Biochemist: Which surface of the target does the binder cover?

Structural biologist: An exposed strand, the loops at either end of it, and a partly helical patch nearby. The target is a DUF3016 domain-containing protein from Noviherbaspirillum, and the design is a 73-residue minibinder. Every structure and outcome here is a computational prediction, with no binding measurements behind it.

Biochemist: The target sequence is: MRYPFIRQFLHSAICGAMLLSSPILFAGETKVSFMEPENFTDARLNRPSGGADRLVLSTMQRHLQQLGERCLPAGETLAIRILDIDLAGQVEWWRGPSGQTRVMREVTWPRIKLSYALQDGTQSGKETQQEISDINYLQESPYVRAESTPLPYERAMLTRWFKQKFCRK

The starting binder is: MKTRDEKILEHAQAVLDELLAEGEDDVRLEVNANLGPALVEINHPDNRAVLVYPDGETITLVLDDDGVYRPAE

Predicted complex (target, then binder):
Amino acid sequence: MRYPFIRQFLHSAICGAMLLSSPILFAGETKVSFMEPENFTDARLNRPSGGADRLVLSTMQRHLQQLGERCLPAGETLAIRILDIDLAGQVEWWRGPSGQTRVMREVTWPRIKLSYALQDGTQSGKETQQEISDINYLQESPYVRAESTPLPYERAMLTRWFKQKFCRK
Amino acid sequence: MKTRDEKILEHAQAVLDELLAEGEDDVRLEVNANLGPALVEINHPDNRAVLVYPDGETITLVLDDDGVYRPAE
């Protein structure tokens, strides 16, 4: 019969000390929420209006969370509330056999309205509301760098915004 | 019998052909029929098109002599 209680107790104490040091190594966190997504201007990939696709919301949330992990120091939490999404391009329902094609045009640049607040420890920053857009989104193809697609234009736009605001040199 | 991917490709090609016939030369489009597992992306100015799956797997589409994007052999 092994003597597991004494050895496990000592192992638990050692593992506990190592676990306590692990939170110090964590990067900051970005929390994303979507406010009334049924009212978003254009957040469906293959339909002209009427709410938001789950894939659109999850892709945007994941992208912003990943940016936070890269750019925010430990102990910082960025809360982002997405207030509106107007995806790049527009579904031109009158075209083709299905009416599910999103066409990218110079006048259909992406726009995202959001508010954010940066919390550092117990101090909360002021909530700031901003509209982010990329009027020149067609000048370079985002697919040259994209590992996955959807939302390559929106992800590129959000990356530039996030880096400018929250990523230090 | 047409597969789901062939139908999405056919839809994307039909829209591209329509826009080209209208005199547009800078055609960029996406087709995601029925929120299916794949979408077709065409960036015609760069002669680039891909079929993209949700897991990030892609199939490169090449423009043939007839102006049709087809999977690479």
């Amino acid at each position: 019969m092994r003597y597991p209680f004494i050895r496990q107790f000592l192992h638990s104490a050692i593992c506990g000390a190592m676990l306590l040091s692990s939170p110090i190594l964590f990067a900051g966190e970005t929390k994303v929420s979507f406010m009334e997504p049924e009212n978003f201007t254009d957040a469906r990939l293959n339909r002209p209006s009427g709410g938001a696709d789950r894939l659109v919301l999850s892709t945007m949330q994941r992208h912003l969370q990943q940016l936070g992990e890269r750019c925010l120091p430990a102990g910082e939490t960025l809360a982002i509330r997405i207030l509106d999404i107007d995806l790049a391009g527009q579904v031109e329902w009158w075209r083709g056999p299905s009416g599910q094609t999103r066409v990218m045009r110079e006048v259909t640049w992406p726009r995202i309205k959001l508010s954010y607040a940066l919390q550092d420890g117990t101090q909360s920053g002021k909530e700031t509301q901003q509209e982010i857009s990329d009027i020149n989104y067609l000048q370079e193809s985002p697919y040259v760098r994209a590992e996955s697609t959807p939302l390559p234009y929106e992800r590129a736009m959000l990356t530039r915004w996030f880096k400018q605001k929250f990523c230090r040199k | 019998m047409k597969t789901r991917d062939e139908k999405i490709l056919e839809h994307a090609q039909a829209v591209l052909d329509e826009l080209l016939a209208e005199g547009e030369d800078d055609v960029r489009l996406e087709v995601n029929a029925n929120l299916g597992p794949a979408l077709v992306e065409i960036n015609h100015p760069d002669n680039r098109a891909v079929l993209v799956y949700p897991d990030g797997e892609t199939i490169t589409l090449v423009l043939d002599d007839d102006g049709v994007y087809r999977p690479a052999e």

How do they meet?

Structural biologist: The binder's first strand pairs with the target's strand through backbone hydrogen bonds to Arg102 and Met104. Its first helix lies against the target loop that carries Arg95, Pro97 and Ser98.

Biochemist: What does R28H do, in the binder's first strand?

Structural biologist: It is predicted to be damaging, so the starting design stays. Like Arg28, histidine pairs with the target's Met104 backbone and rests against Met104 and Leu138. However, the hydrogen bond to the Leu138 backbone disappears with nothing to replace it, perhaps because the shorter side chain cannot reach.

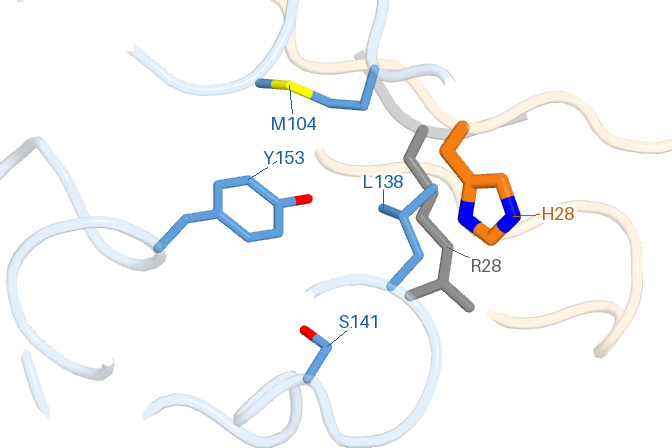
R28H beside the target's Met104 and Leu138, with the old side chain gray, the new one orange and target residues blue. Here and below, any dashes link polar atoms that lie close in one sampled model; some don't hold up in repeat predictions, and the text doesn't count them.

Biochemist: And a candidate with L19F, L29H and R48A?

Structural biologist: It comes out far behind in the prediction. Originally, binder Leu19 meets the target's Arg95 and Val103, Leu29 meets Thr101, and Arg48 grazes Tyr143. The candidate has no reliable placement, so its contacts cannot be read. A bulky ring and a polar histidine may fit poorly where the leucines sat.

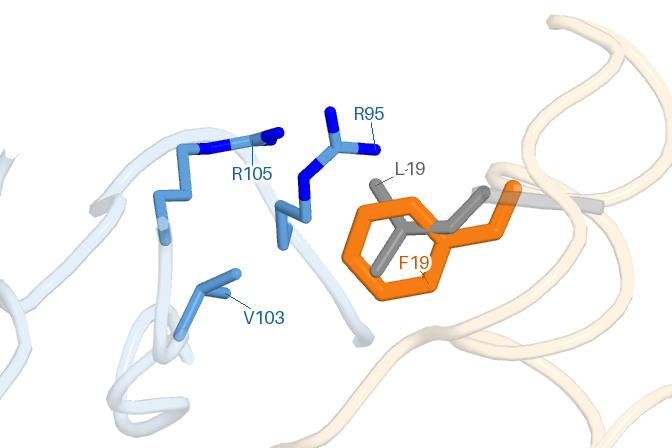
L19F near the target's Arg95, Val103 and Arg105.

Biochemist: What about V15W, L29M and V31T?

Structural biologist: They are predicted to destabilize the complex greatly, leaving the binder's position uncertain. All three original side chains touch the target's Thr101, and binder Val15 also touches Arg95. Tryptophan could crowd this greasy cluster and threonine makes it more polar, but neither effect is isolated.

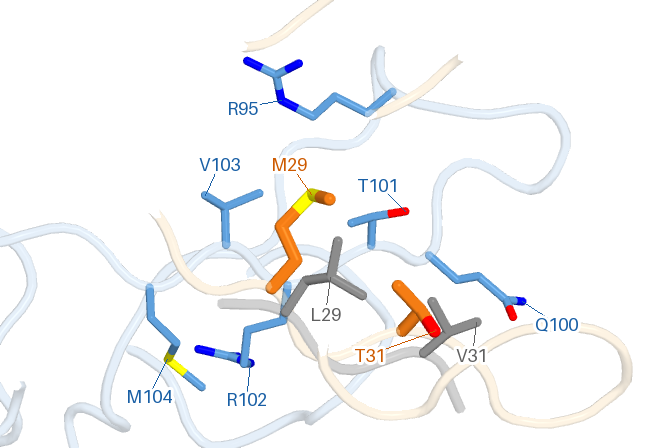
L29M and V31T near the target's Thr101, Arg102 and Val103.

Biochemist: Suppose L29M comes with E18N and E41A.

Structural biologist: That is predicted to be very harmful too, with no dependable arrangement emerging. Asparagine lacks the charge for binder Glu18's salt bridge to the target's Arg95, and alanine removes most of the Glu41 side chain that lies against target Thr149. Either might matter, as might replacing Leu29 beside target Thr101.

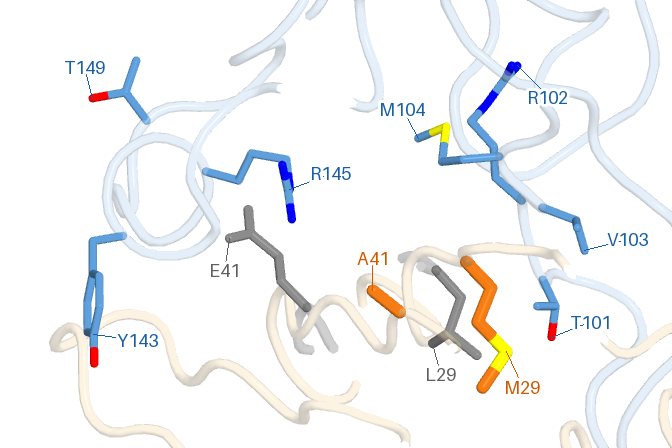
L29M and E41A with the target's Thr101, Val103 and Thr149.

Biochemist: How do E18Q, R28E and L35Q fare?

Structural biologist: The candidate is predicted to bind much worse and cannot be positioned with confidence. Glutamine neutralizes a binder partner of the target's Arg95, while glutamate reverses the charge that Arg28 brings to the backbone of target Leu138. Both are plausible costs. Binder Leu35, in a loop, has no lasting contact to lose.

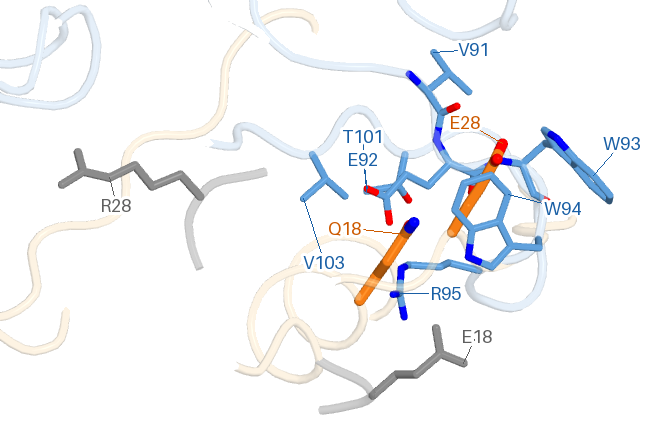
R28E and E18Q laid onto the earlier design's pose, with the target's Arg95, Thr101 and Val103.

Biochemist: What happens with V15I, L29R and V31F?

Structural biologist: They are predicted to be severely damaging, and the docking becomes uncertain. These edits enlarge all three binder side chains around the target's Thr101. Burying arginine's charge among hydrophobic neighbors is usually costly, though the added bulk could also be responsible.

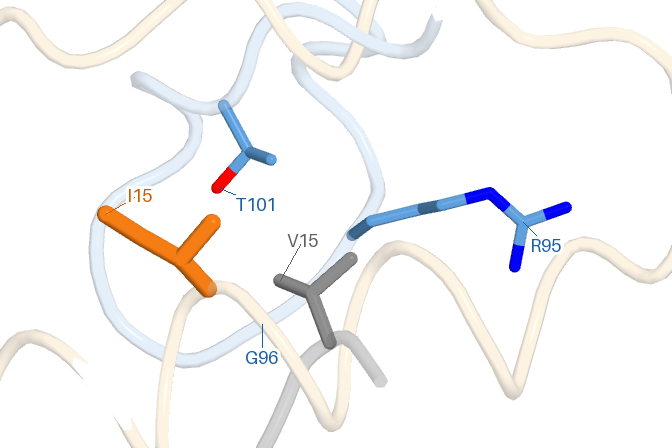
V15I laid onto the earlier design's pose, near the target's Arg95, Gly96 and Thr101.

Biochemist: And L19M, V31I and L39E?

Structural biologist: These fall far behind in the prediction, without a trustworthy complex. The first two are mild changes where the binder meets the target's Arg95, Val103 and Thr101. Binder Leu39 has no steady partner, although a charge could disturb its strand. The contacts do not reveal the cause.

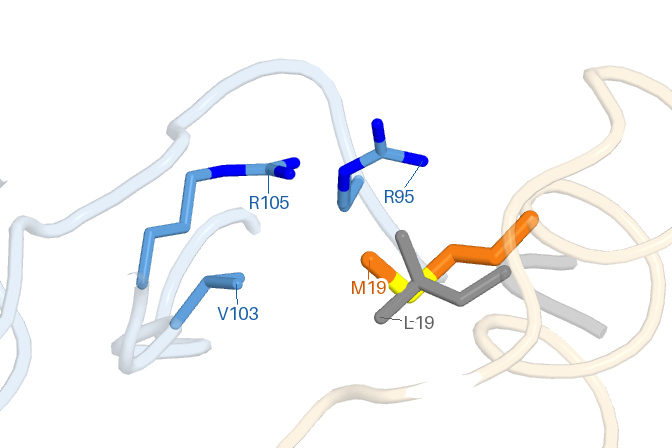
L19M near the target's Arg95, Val103 and Arg105.

Biochemist: What does E41K do alone, in the binder's second strand?

Structural biologist: It is predicted to be harmful. Glu41 rests against the target's Thr149, whereas lysine hydrogen-bonds to the backbone of target Glu147. The target's Arg145 gains contact with binder Asn43 and a salt bridge with Asp46, but also comes close to binder Arg28. Repulsion between those arginines may outweigh the gains.

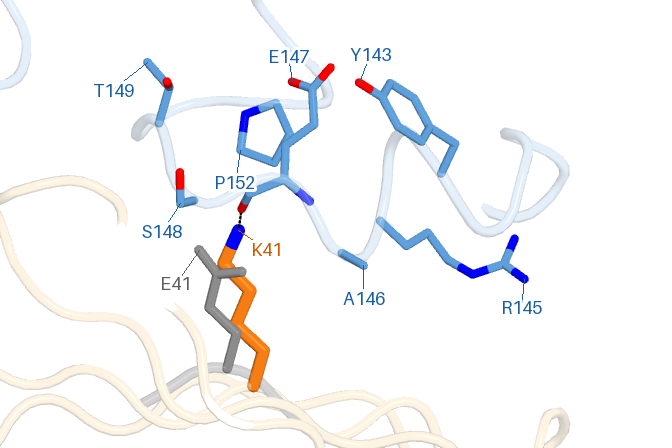
E41K near the target's Arg145, Glu147 and Thr149.

Biochemist: How about V15L, E24W and E30Y?

Structural biologist: The prediction puts them far behind, with no clear docking position. Tryptophan cannot keep binder Glu24's salt bridge to the target's Arg105. Tyrosine adds a ring where Glu30 pairs with target Arg102 and touches Met104, and leucine reshapes the contact with target Arg95 and Thr101. Any of these could contribute.

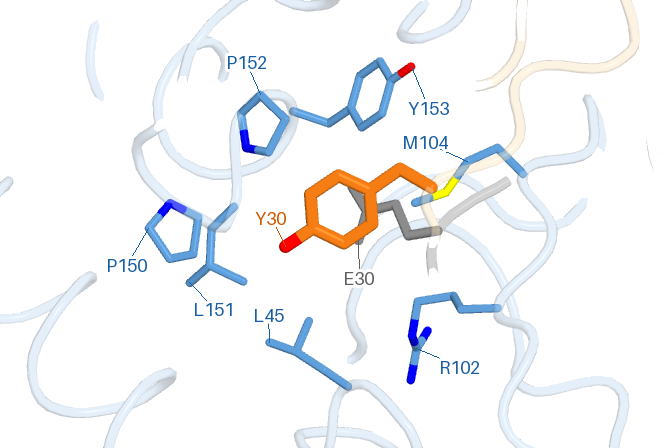
E30Y near the target's Arg102, Met104 and Tyr153.

Biochemist: And V31I with R48N and G56S?

Structural biologist: That candidate is predicted to bind far worse, and its placement is unreliable. Binder Val31 touches the target's Thr101, Arg48 only brushes Tyr143, and Gly56 has no stable contact. Isoleucine may be too large, or losing glycine may strain the binder's fold, but the contacts cannot settle it.

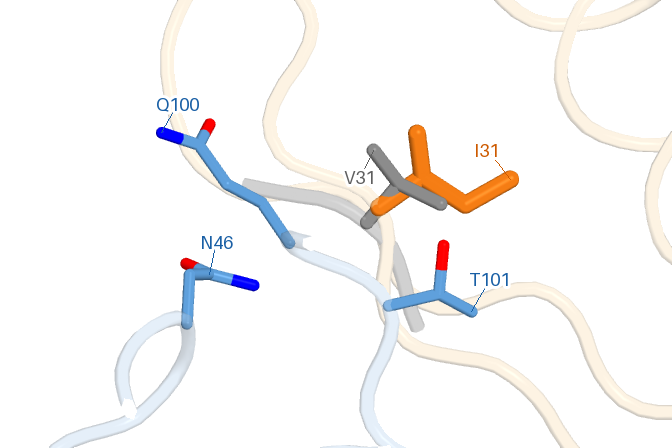
V31I near the target's Asn46, Gln100 and Thr101.

Biochemist: What about H11Q, in the binder's first helix?

Structural biologist: It is predicted to be advantageous and becomes the best design so far. His11 lies against the target's Pro97 and Ser98, while glutamine only skims them, and the binder shifts. Binder Leu29 gains contact with target Val103, Glu30 with Arg102, and Leu39 with Tyr143. Meanwhile, binder Leu19 leaves target Val103, and Val31 leaves Thr101. Exchanging a rigid ring for a flexible side chain may let the whole binder settle better.

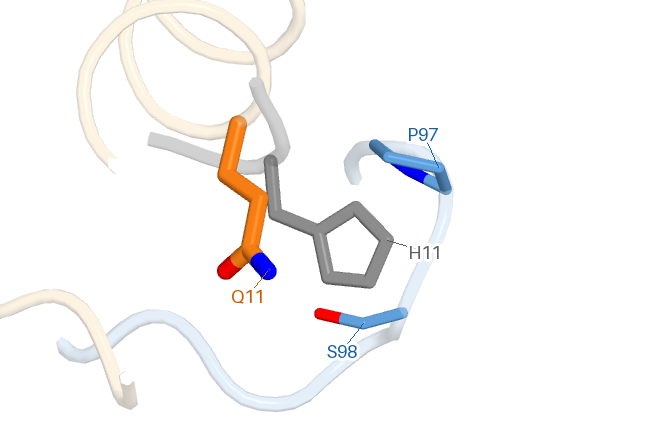
H11Q beside the target's Pro97 and Ser98.

Biochemist: With Gln11 kept, what do E18D, R28F and P54S do?

Structural biologist: They are predicted to destabilize the complex greatly. Binder Asp18 keeps the salt bridge to the target's Arg95, but lacks Glu18's packing there and its hydrogen bond to the Gly96 backbone. Phe28 preserves the strand pairing and packing but cannot hydrogen-bond to target Leu138. Ser54 loses Pro54's backbone bond with target Thr149. The binder also moves off the target's Asn46 and Tyr143 and loses its packing against Arg102, so the cost may be widely shared.

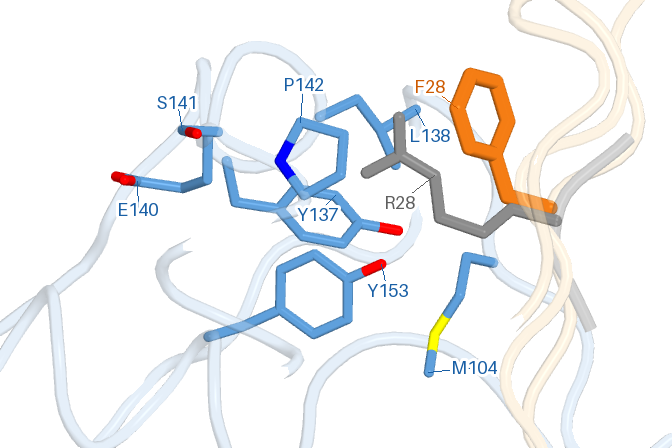
R28F near the target's Met104, Leu138 and Tyr153.

Biochemist: And D26N, R28H and N34D on the Gln11 design?

Structural biologist: Together they are predicted to be helpful, making this the best design so far. His28 again gives up the bond to the target's Leu138, but now finds one to Tyr153, which may explain why histidine suits this setting. Binder positions 26 and 34 have no steady contacts before or after, though their charge changes could matter.

Elsewhere, binder Pro37 gains a backbone hydrogen bond to target Thr149, Leu39 trades Tyr143 for Tyr153, and Val52 meets Ser148. Binder Glu30 loses its packing against target Arg102, and Glu41 a bond to Ser141. No single edit can take the credit.

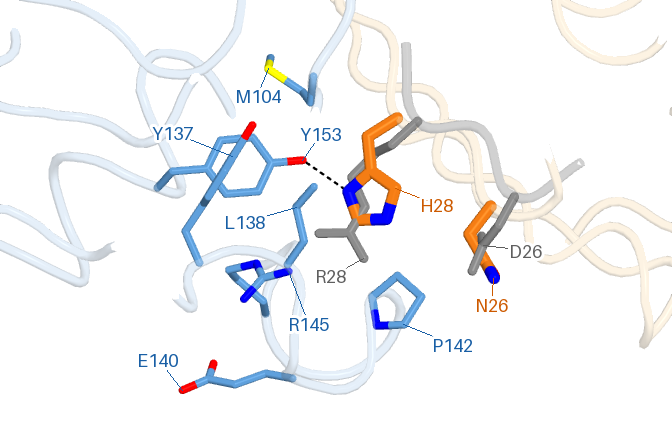
R28H and D26N with the target's Met104, Leu138 and Tyr153.

Biochemist: Keeping those, what about D17T, P37I and L39Y?

Structural biologist: This candidate comes out ahead in the prediction and is now the best design so far. In the binder's second strand, Tyr39 lies against the target's Pro152, whereas Leu39 met Tyr153. Aromatic rings often stack well against proline. Ile37 only grazes the target's Leu45, Leu55 and Pro150, losing Pro37's closer fit and its bond to Thr149. Binder position 17 stays without a lasting contact.

Binder Val52 leaves target Ser148, but Gln11 now touches target Gly96 and hydrogen-bonds to the backbones of Arg95 and Ser98. The gain may therefore arise partly away from the edits.

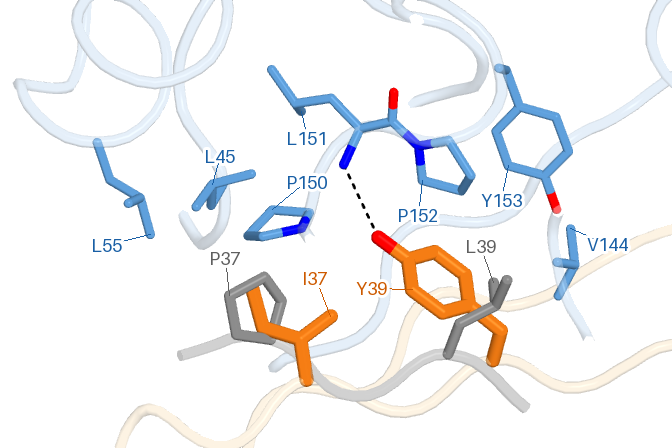
L39Y and P37I near the target's Leu45, Leu55, Pro150 and Pro152.

Biochemist: What do E18M, E30D and V50D do to that design?

Structural biologist: They are predicted to be very damaging and are not kept. No convincing complex emerges. Methionine cannot form binder Glu18's salt bridge with the target's Arg95, and aspartate shortens the side chain lying against target Arg102 and Met104. Binder Val50 has no steady contact, but aspartate generally suits strands poorly. Their shares cannot be separated.

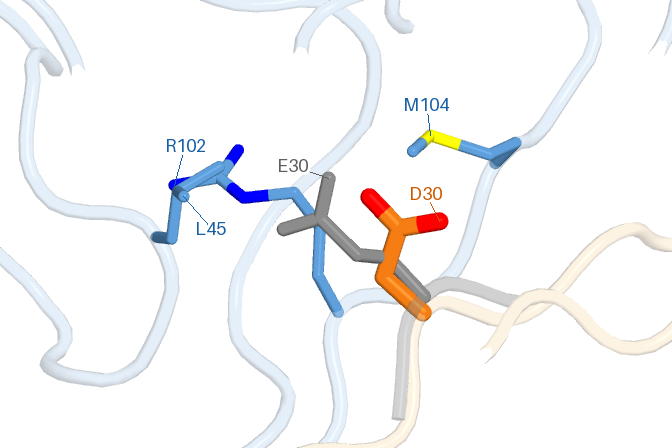
E30D near the target's Leu45, Arg102 and Met104.

Biochemist: Which design is best overall?

Structural biologist: The one carrying H11Q, D17T, D26N, R28H, N34D, P37I and L39Y. It is predicted to bind far better than the starting design, with a confidently modelled interface.

Its sequence is: MKTRDEKILEQAQAVLTELLAEGEDNVHLEVNADLGIAYVEINHPDNRAVLVYPDGETITLVLDDDGVYRPAE

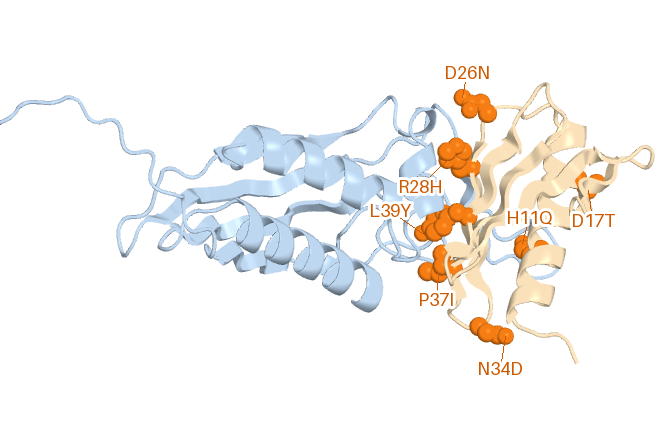
The whole final complex, with the target pale blue, the binder pale orange and side chains that differ from the start as orange spheres.

Biochemist: So what does this target want from a binder?

Structural biologist: The predictions favor a strand whose backbone pairs with the target's, here binder His28 with Met104, Glu30 with Arg102, and Asn32 with Gln100. Modest hydrophobic side chains at binder positions 15, 19, 27 and 29 cover the target's Thr101, Val103 and the stem of Arg95. Acidic residues meet its arginines, with binder Glu18 and Glu22 at Arg95, and Glu24 at Arg105.

They also favor glutamine at binder position 11, hydrogen-bonding into the target's loop, and a residue at 28 that both packs and finds a hydrogen bond, as histidine does with target Tyr153. Around the edges, binder Asn26 bonds to target Glu106, Tyr39 covers Pro152, Glu41 bonds to Ser141, and Val52 meets Val144 and Arg145.

They argue against lysine at binder position 41. They also discourage replacing Glu18, shortening or enlarging Glu30, and adding bulk or charge around the target's Thr101, although those warnings rest on combined edits.